# Nanobody design against the helical face of SdhE

The binder covers a mostly helical surface of the FAD assembly factor SdhE from a Rhodospirillaceae bacterium. This surface takes in the C-terminal helix, the loop leading into it and part of the neighbouring helices. The binder is a 119-residue nanobody (VHH).

Target sequence: MTDQHQTRRQRLLYQSKRRGSKEADMVIGQFAIENLQVMTSLELDQFEALLQENDPDLMAWVSGIVTPPEKHMNSVFNRICHFKNIKLNH

Starting nanobody: QVKLQESGGGLVQPGESLTLSCAVSVRTFSDLILGWYRQAPGKQREMVASIDPDGRTKYLDSVKGRFTVSRDNTKNTVKLQMNSLKPEDTAIYYCNAFRQRGGIVDEYWGQGTQVTVSS

Predicted complex (target, then binder):
């Protein structure tokens, strides 16, 4: 593995943990902690694209309330949706 | 050693139906999240349908109402019923399965089956 790939994963982890909302930090941040180190290059591309979206949209998609744009209909998105530690405020 | 084997692809006319089936050779099937993905030439692979262990489904918007995903935990199979097929449904269709165990993800892909909808 090159230093570029490890640096990329560290940056994405930081971005995932600093979303700015408690709900997104808990879901996206924890998913990143558990999964980033084992993602392939394609999966990192998919995850990074998802991180460019704002938190309200992300959380609506992950919760199943709204269908995401087609570009996010992929295996990384589906794994986030089924991440067992997802908590939604009541 | 987990194996996913798709079947049921073929050449059909617009408006016809096909059923895809995927046999999953695995120790424990019931906790898998299962899905069908497709890739047309020059396009990104996209999720078409997914079904979780509780039977909850997701669909790509363009196939809702036409495609139905189902699972059979006794036969270790997942199926995709494709009705009202259109030329834009032409693609290689892949079976996918994953589970998460703590921080470890087991994800598996089939080799794909071709679906061609001709005019």
């Amino acid at each position: 593995m090159t230093d570029q790939h490890q640096t990329r994963r560290q940056r994405l982890l930081y971005q995932s943990k600093r979303r700015g909302s408690k709900e997104a930090d808990m879901v996206i941040g924890q998913f990143a902690i558990e999964n980033l180190q084992v993602m392939t290059s394609l999966e990192l591309d998919q995850f990074e694209a998802l991180l460019q979206e704002n938190d309200p949209d992300l959380m609506a998609w992950v919760s199943g309330i709204v269908t995401p744009p087609e570009k996010h209909m992929n295996s990384v998105f589906n794994r986030i949706c089924h991440f067992k530690n997802i908590k939604l405020n009541h | 050693q987990v194996k996913l084997q798709e079947s049921g692809g073929g050449l059909v006319q617009p408006g016809e139906s096909l059923t895809l089936s995927c046999a999953v050779s695995v120790r424990t099937f019931s906790d898998l999240i299962l899905g069908w993905y497709r890739q047309a030439p020059g396009k990104q692979r996209e999720m078409v349908a997914s079904i979780d262990p509780d039977g909850r489904t997701k669909y790509l918007d363009s196939v809702k109402g036409r495609f139905t995903v189902s699972r059979d935990n006794t036969k270790n199979t997942v199926k995709l019923q494709m009705n009202s097929l259109k030329p834009e449904d032409t693609a290689i269709y892949y079976c996918n399965a994953f589970r998460q165990r703590g921080g470890i993800v087991d994800e598996y892909w089939g080799q794909g089956t071709q679906v061609t909808v001709s005019s």

Numbering is sequential along each chain and follows no antibody scheme. All structures, and all verdicts on whether binding strengthens, weakens or holds, come from computation rather than measurement. Each round mutates the current lead, initially the starting nanobody, and is compared with it. Mutated residues belong to the binder and their contact partners to the target.

## Round 1: E107R

In CDR3, E107 forms a salt bridge with target R79 and lies near the like-charged E43. Changing it to arginine is predicted to impair binding severely. No reliable pose emerges, plausibly because an attraction to R79 becomes a repulsion.

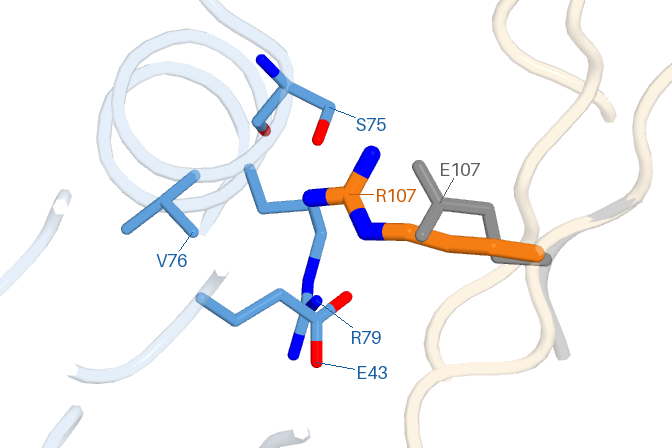
E107R overlaid on the earlier pose, with the old side chain gray, the new one orange and target residues, including E43 and R79, blue. Each close-up shows one of several predicted models, with close polar atoms joined by dashes; a bond that most other predictions lack is treated as absent in the text.

## Round 2: Q100F, I104P

Both sites are in CDR3, where Q100 rests against target F83 and I104 has no lasting contact. The pair ranks far lower. With the binding mode uncertain, neither mutation can be singled out.

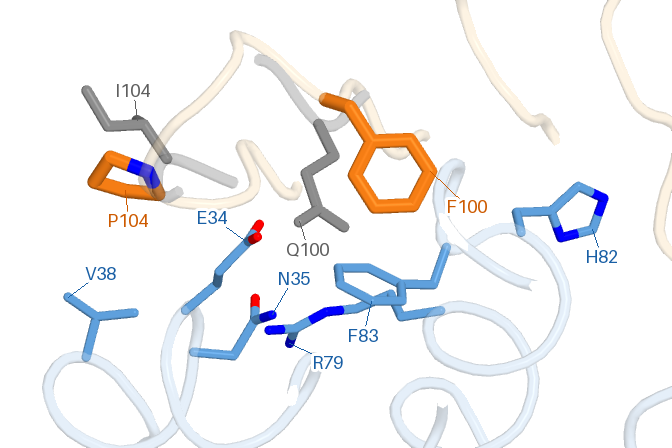
Q100F and I104P overlaid on the earlier pose, near target N35, V38, H82 and F83.

## Round 3: G102Y

G102 in CDR3 only grazes target E34. Predicted affinity is much lower with tyrosine, and the complex cannot be placed with confidence. The loop may depend on glycine's flexibility or small size.

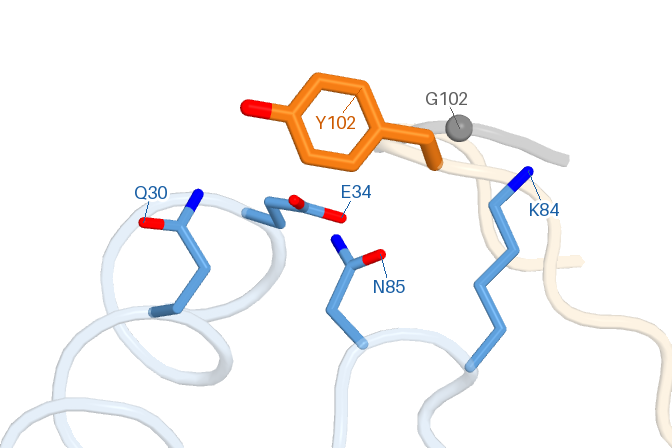
G102Y overlaid on the earlier pose, near target Q30, E34, K84 and N85.

## Round 4: K58Q

K58 in CDR2 hydrogen-bonds to target N78 and lies against C81. The glutamine variant ranks far worse. Q58 merely brushes F77, N78 and C81, and binder Q100 loses its packing on F83. Glutamine seems to give up lysine's contacts without supplying others.

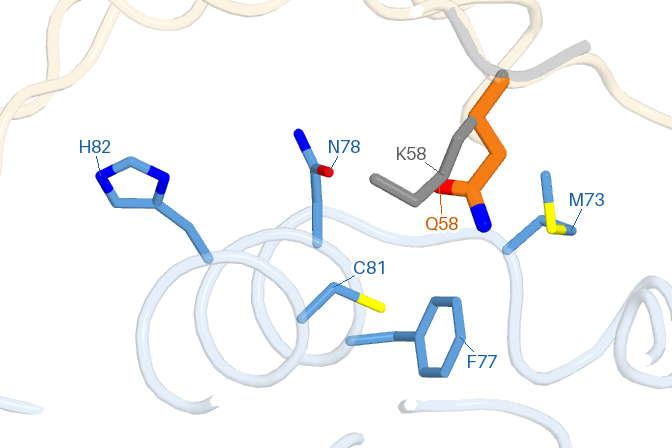
K58Q beside target F77, N78 and C81.

## Round 5: F98W, Q100E, E107T

In CDR3, F98 sits against target N78, R79 and H82, Q100 meets F83, and E107 pairs with R79. Together the mutations are predicted to impair binding heavily. There is no dependable pose, though crowding by tryptophan and loss of the salt bridge are both possible causes.

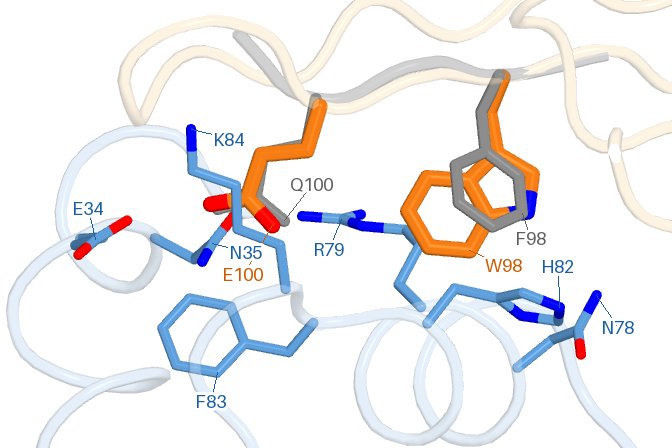
F98W and Q100E overlaid on the earlier pose, near target N78, R79, H82 and F83.

## Round 6: D52E, E107Q

D52 in CDR2 leans on target H82, while E107 supplies the charge opposite R79. This variant ranks much lower and has no well-defined pose. Neutral glutamine cannot form the salt bridge, a likely cost, although D52E may contribute.

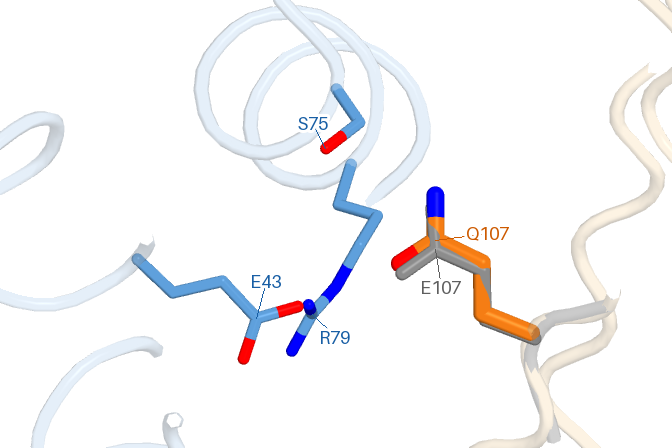
E107Q overlaid on the earlier pose, near target E43, S75 and R79.

## Round 7: F98W, Q100Y

Larger aromatics replace F98, which contacts target N78, R79 and H82, and Q100, which contacts F83. Predicted affinity falls sharply, and the pose is again unreliable. F98W is shared with round 5, hinting that tryptophan is too bulky, but neither round isolates it.

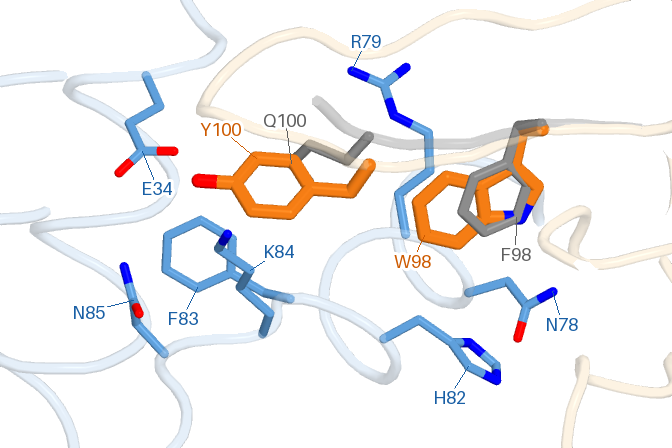
Q100Y and F98W overlaid on the earlier pose, near target R79, H82 and F83.

## Round 8: Y59E

Y59 in CDR2 makes only glancing contact with target M73. With glutamate, the design ranks worse. E59 is just as marginal, but binder S50 loses its hydrogen bond to target N78, so tyrosine may help hold CDR2 in place.

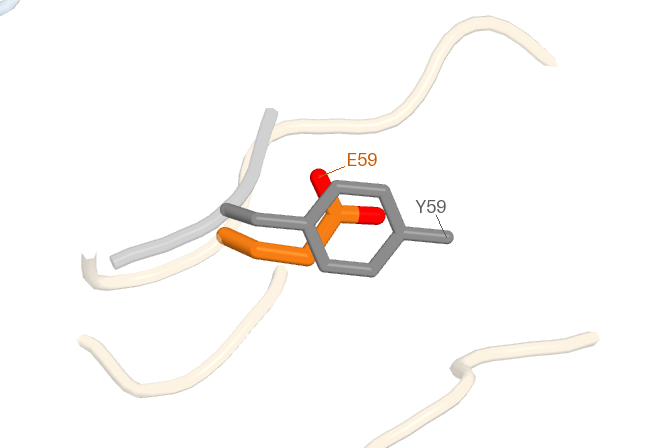
Y59E, with no target residue near enough to be drawn.

## Round 9: I33P, V105L

I33 in CDR1 presses on target H82, and V105 in CDR3 skims N35 and R79. The combination ranks far lower and yields no trustworthy pose. Proline could distort the backbone beneath H82, though leucine's part is unknown.

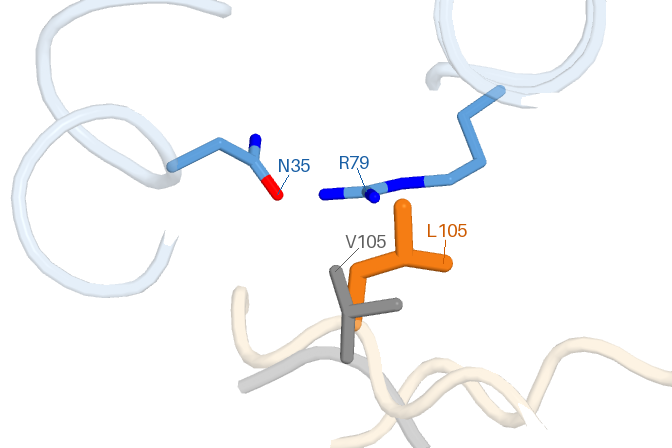
V105L overlaid on the earlier pose, near target N35 and R79.

## Round 10: I33D, Y59S

These mutations replace I33, which lies against target H82, and Y59, at the fringe of M73. They are predicted to impair binding greatly, and the pose is uncertain. A charge at a nonpolar packing site and the loss of tyrosine's support could each be responsible.

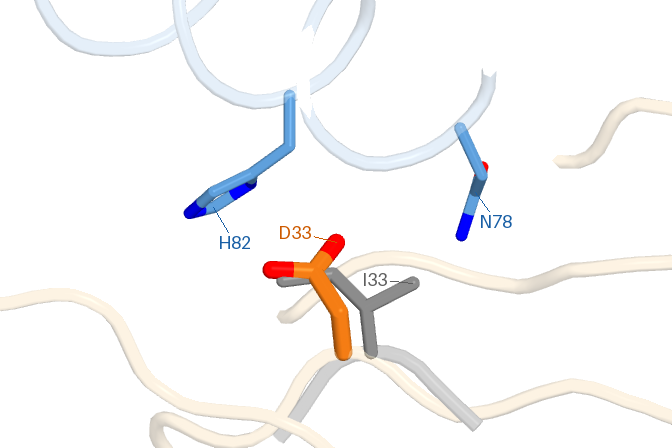
I33D near target N78 and H82.

## Round 11: I33V, K58L

I33, against target H82, is shortened by one carbon, and K58, which contacts N78 and C81, becomes nonpolar. The pair ranks better and becomes the current lead. V33 still meets H82, while L58 settles against M73 and F77. Binder R56 gains contact with target N85, and binder W109 loses its packing on S75. Covering the hydrophobic M73 and F77 may outweigh the lost hydrogen bond, though the two mutations share the credit.

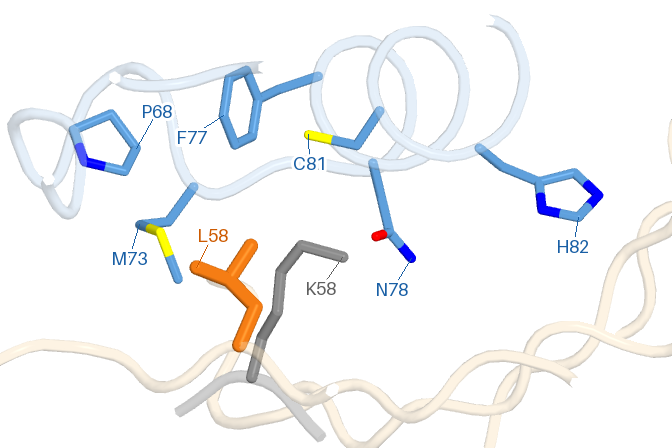
K58L among target M73, F77, N78 and C81.

## Round 12: V33T, Y59S, G102R

V33 rests on target H82, Y59 brushes T67 and M73, and G102 grazes E34. Predicted affinity is far lower for the triple mutant. T33 hydrogen-bonds to H82, while S59 and R102 stay peripheral, with no salt bridge from R102 to E34. The new hydrogen bond apparently cannot offset the combined cost of the three changes.

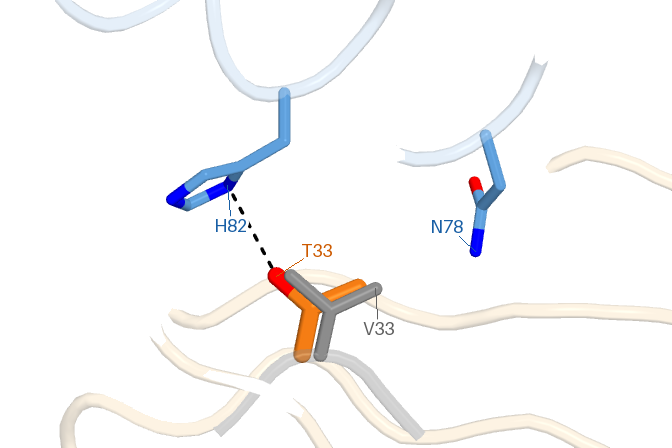
V33T beside target N78 and H82.

## Round 13: L58H, G102K, G103N

L58 covers target M73 and F77. In CDR3, G102 is in slight contact with E34, and G103 with E34 and V38. The variant ranks lower. H58 shifts to C81, K102 and N103 hardly engage the target, and binder R56 gains a hydrogen bond to N85. Leaving the hydrophobic patch or stiffening the loop could explain the decline.

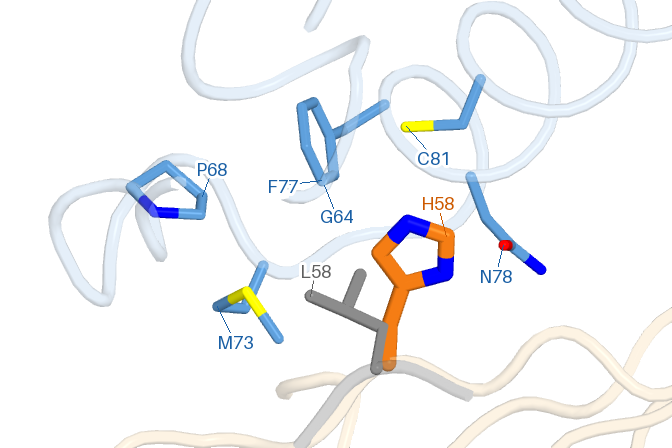
L58H among target M73, F77 and C81.

## Round 14: Q100Y

In the current lead, Q100 hydrogen-bonds to target N35. Tyrosine is predicted to improve binding and is carried forward. Y100 lies against H82, F83 and I86 and hydrogen-bonds to the backbone of R79, although binder R56 loses its packing on N85. The ring probably fills a largely nonpolar site while the hydroxyl anchors it. This points to F98W as the problem in round 7, although the background also differs.

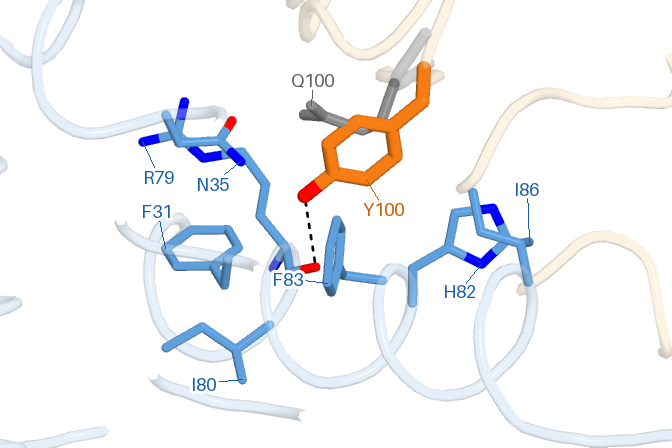
Q100Y among target N35, R79, H82, F83 and I86.

## Round 15: D52N, L58I, I104P

D52 now only skims target N85, L58 lies on M73 and F77, and I104 has no stable partner. The three mutations together rank higher, giving a new current lead. N52 remains marginal, I58 keeps M73, and P104 nestles against N35 and V38. Binder V105 gains a backbone hydrogen bond to N35, and binder E107 adds packing on R79. Proline may set CDR3 in a useful shape, but it is not isolated, and round 2 shows that it is no guarantee.

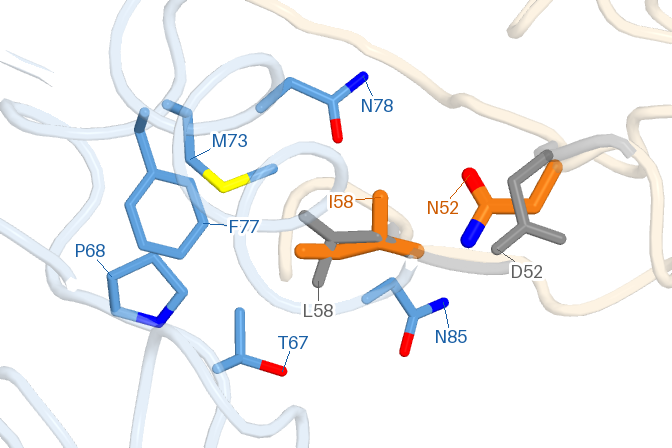
L58I and D52N near target M73, F77 and N85.

## Round 16: P53Q, P104N

P53 in CDR2 contacts target H82, and P104 contacts N35 and V38. Replacing both prolines lowers predicted affinity steeply. Q53 just reaches I86 and N104 just reaches V38, while binder V105 and E107 lose the contacts gained in round 15. Both direct packing and loop rigidity probably suffer.

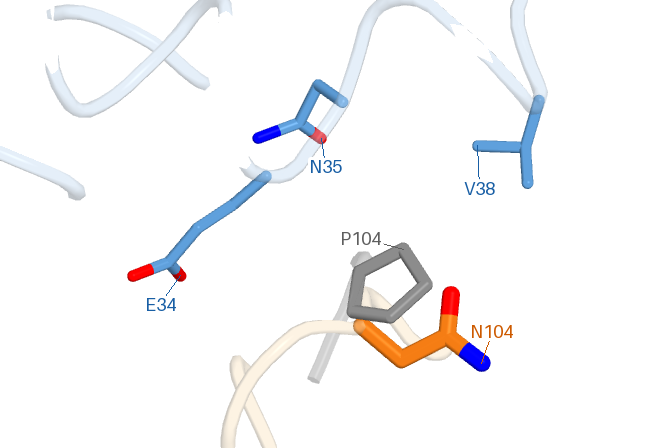
P104N near target E34, N35 and V38.

## Round 17: F98H, V105R

F98 lies against target N78, R79 and H82, while V105 touches R79 and bonds to N35 through its backbone. The result ranks far worse, with no credible pose. Histidine offers less nonpolar surface, and arginine may repel R79.

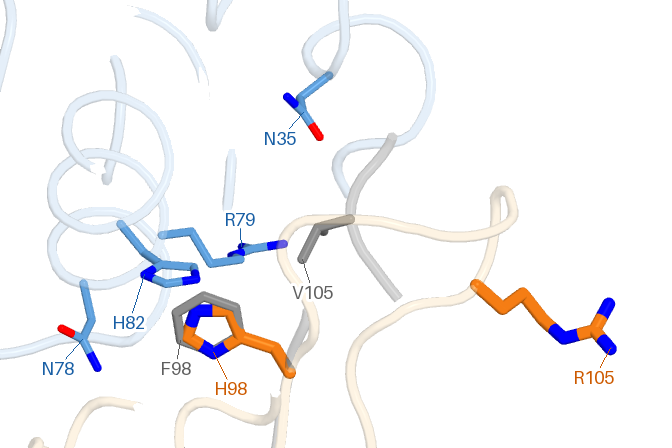
F98H and V105R overlaid on the earlier pose, near target N35, N78, R79 and H82.

## Round 18: N52L, P104G

N52 sits at the edge of target N85, and P104 against N35 and V38. This pair is predicted to impair binding. L52 reaches H82, binder D54 hydrogen-bonds to N85, and binder R56 contacts C81 and the V62 backbone. However, G104 has no persistent contact, and the round 15 gains at binder V105 and E107 vanish again. A looser CDR3 seems to cost more than CDR2 gains.

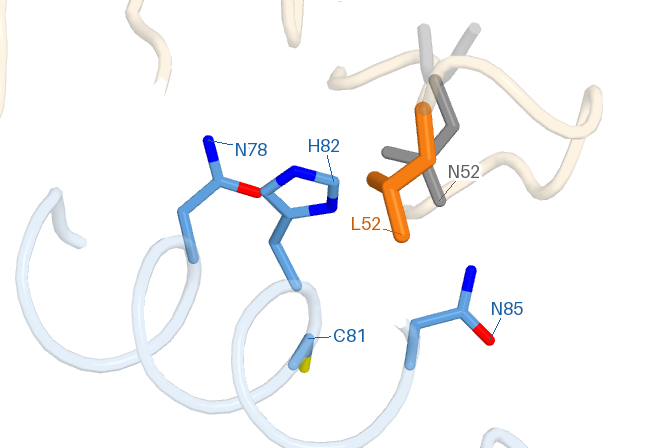
N52L near target C81, H82 and N85.

## The resulting design

The best design is the round 15 lead, carrying I33V, D52N, K58I, Q100Y and I104P. It ranks far better than the start, and its predicted interface is confident.

Final sequence: QVKLQESGGGLVQPGESLTLSCAVSVRTFSDLVLGWYRQAPGKQREMVASINPDGRTIYLDSVKGRFTVSRDNTKNTVKLQMNSLKPEDTAIYYCNAFRYRGGPVDEYWGQGTQVTVSS

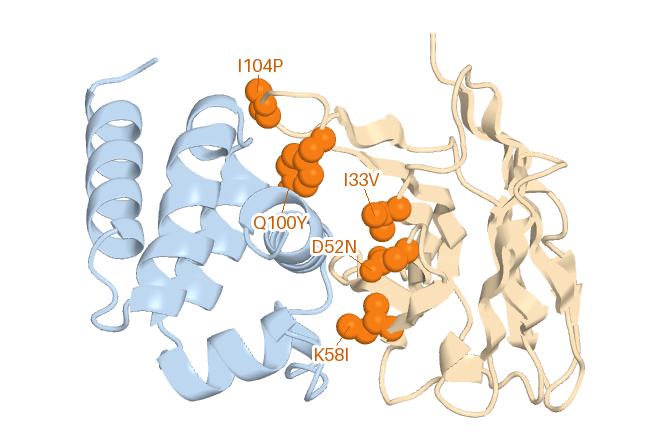
The final complex, with the target pale blue, the binder pale orange and side chains that differ from the start as orange spheres.

## What this target wants

The predictions favor close packing along the target's C-terminal helix. Binder F98 covers N78, R79 and H82, and the compact V33 and P53 also meet H82. Tyrosine at binder position 100 suits the site around F83 and I86, and an acid at 107 suits R79. On the neighbouring helix, binder P104 and the V105 backbone engage N35, with P104 also reaching V38.

Toward the target's loop, the predictions favor leucine or isoleucine at binder position 58, against M73. Binder S50 hydrogen-bonds to N78, and framework residues Y37, M47, L60, K64 and W109 contact the stretch from T67 to N78. These six were never mutated, so their best side chains are unknown.

The predictions disfavor removing the acid at binder position 107, putting proline or polar groups at 33, using glutamine or histidine at 58, and replacing P53, Y59, F98, G102 or P104. Most of these changes came in combinations, so the firmest warnings are the single mutations E107R, G102Y, K58Q and Y59E.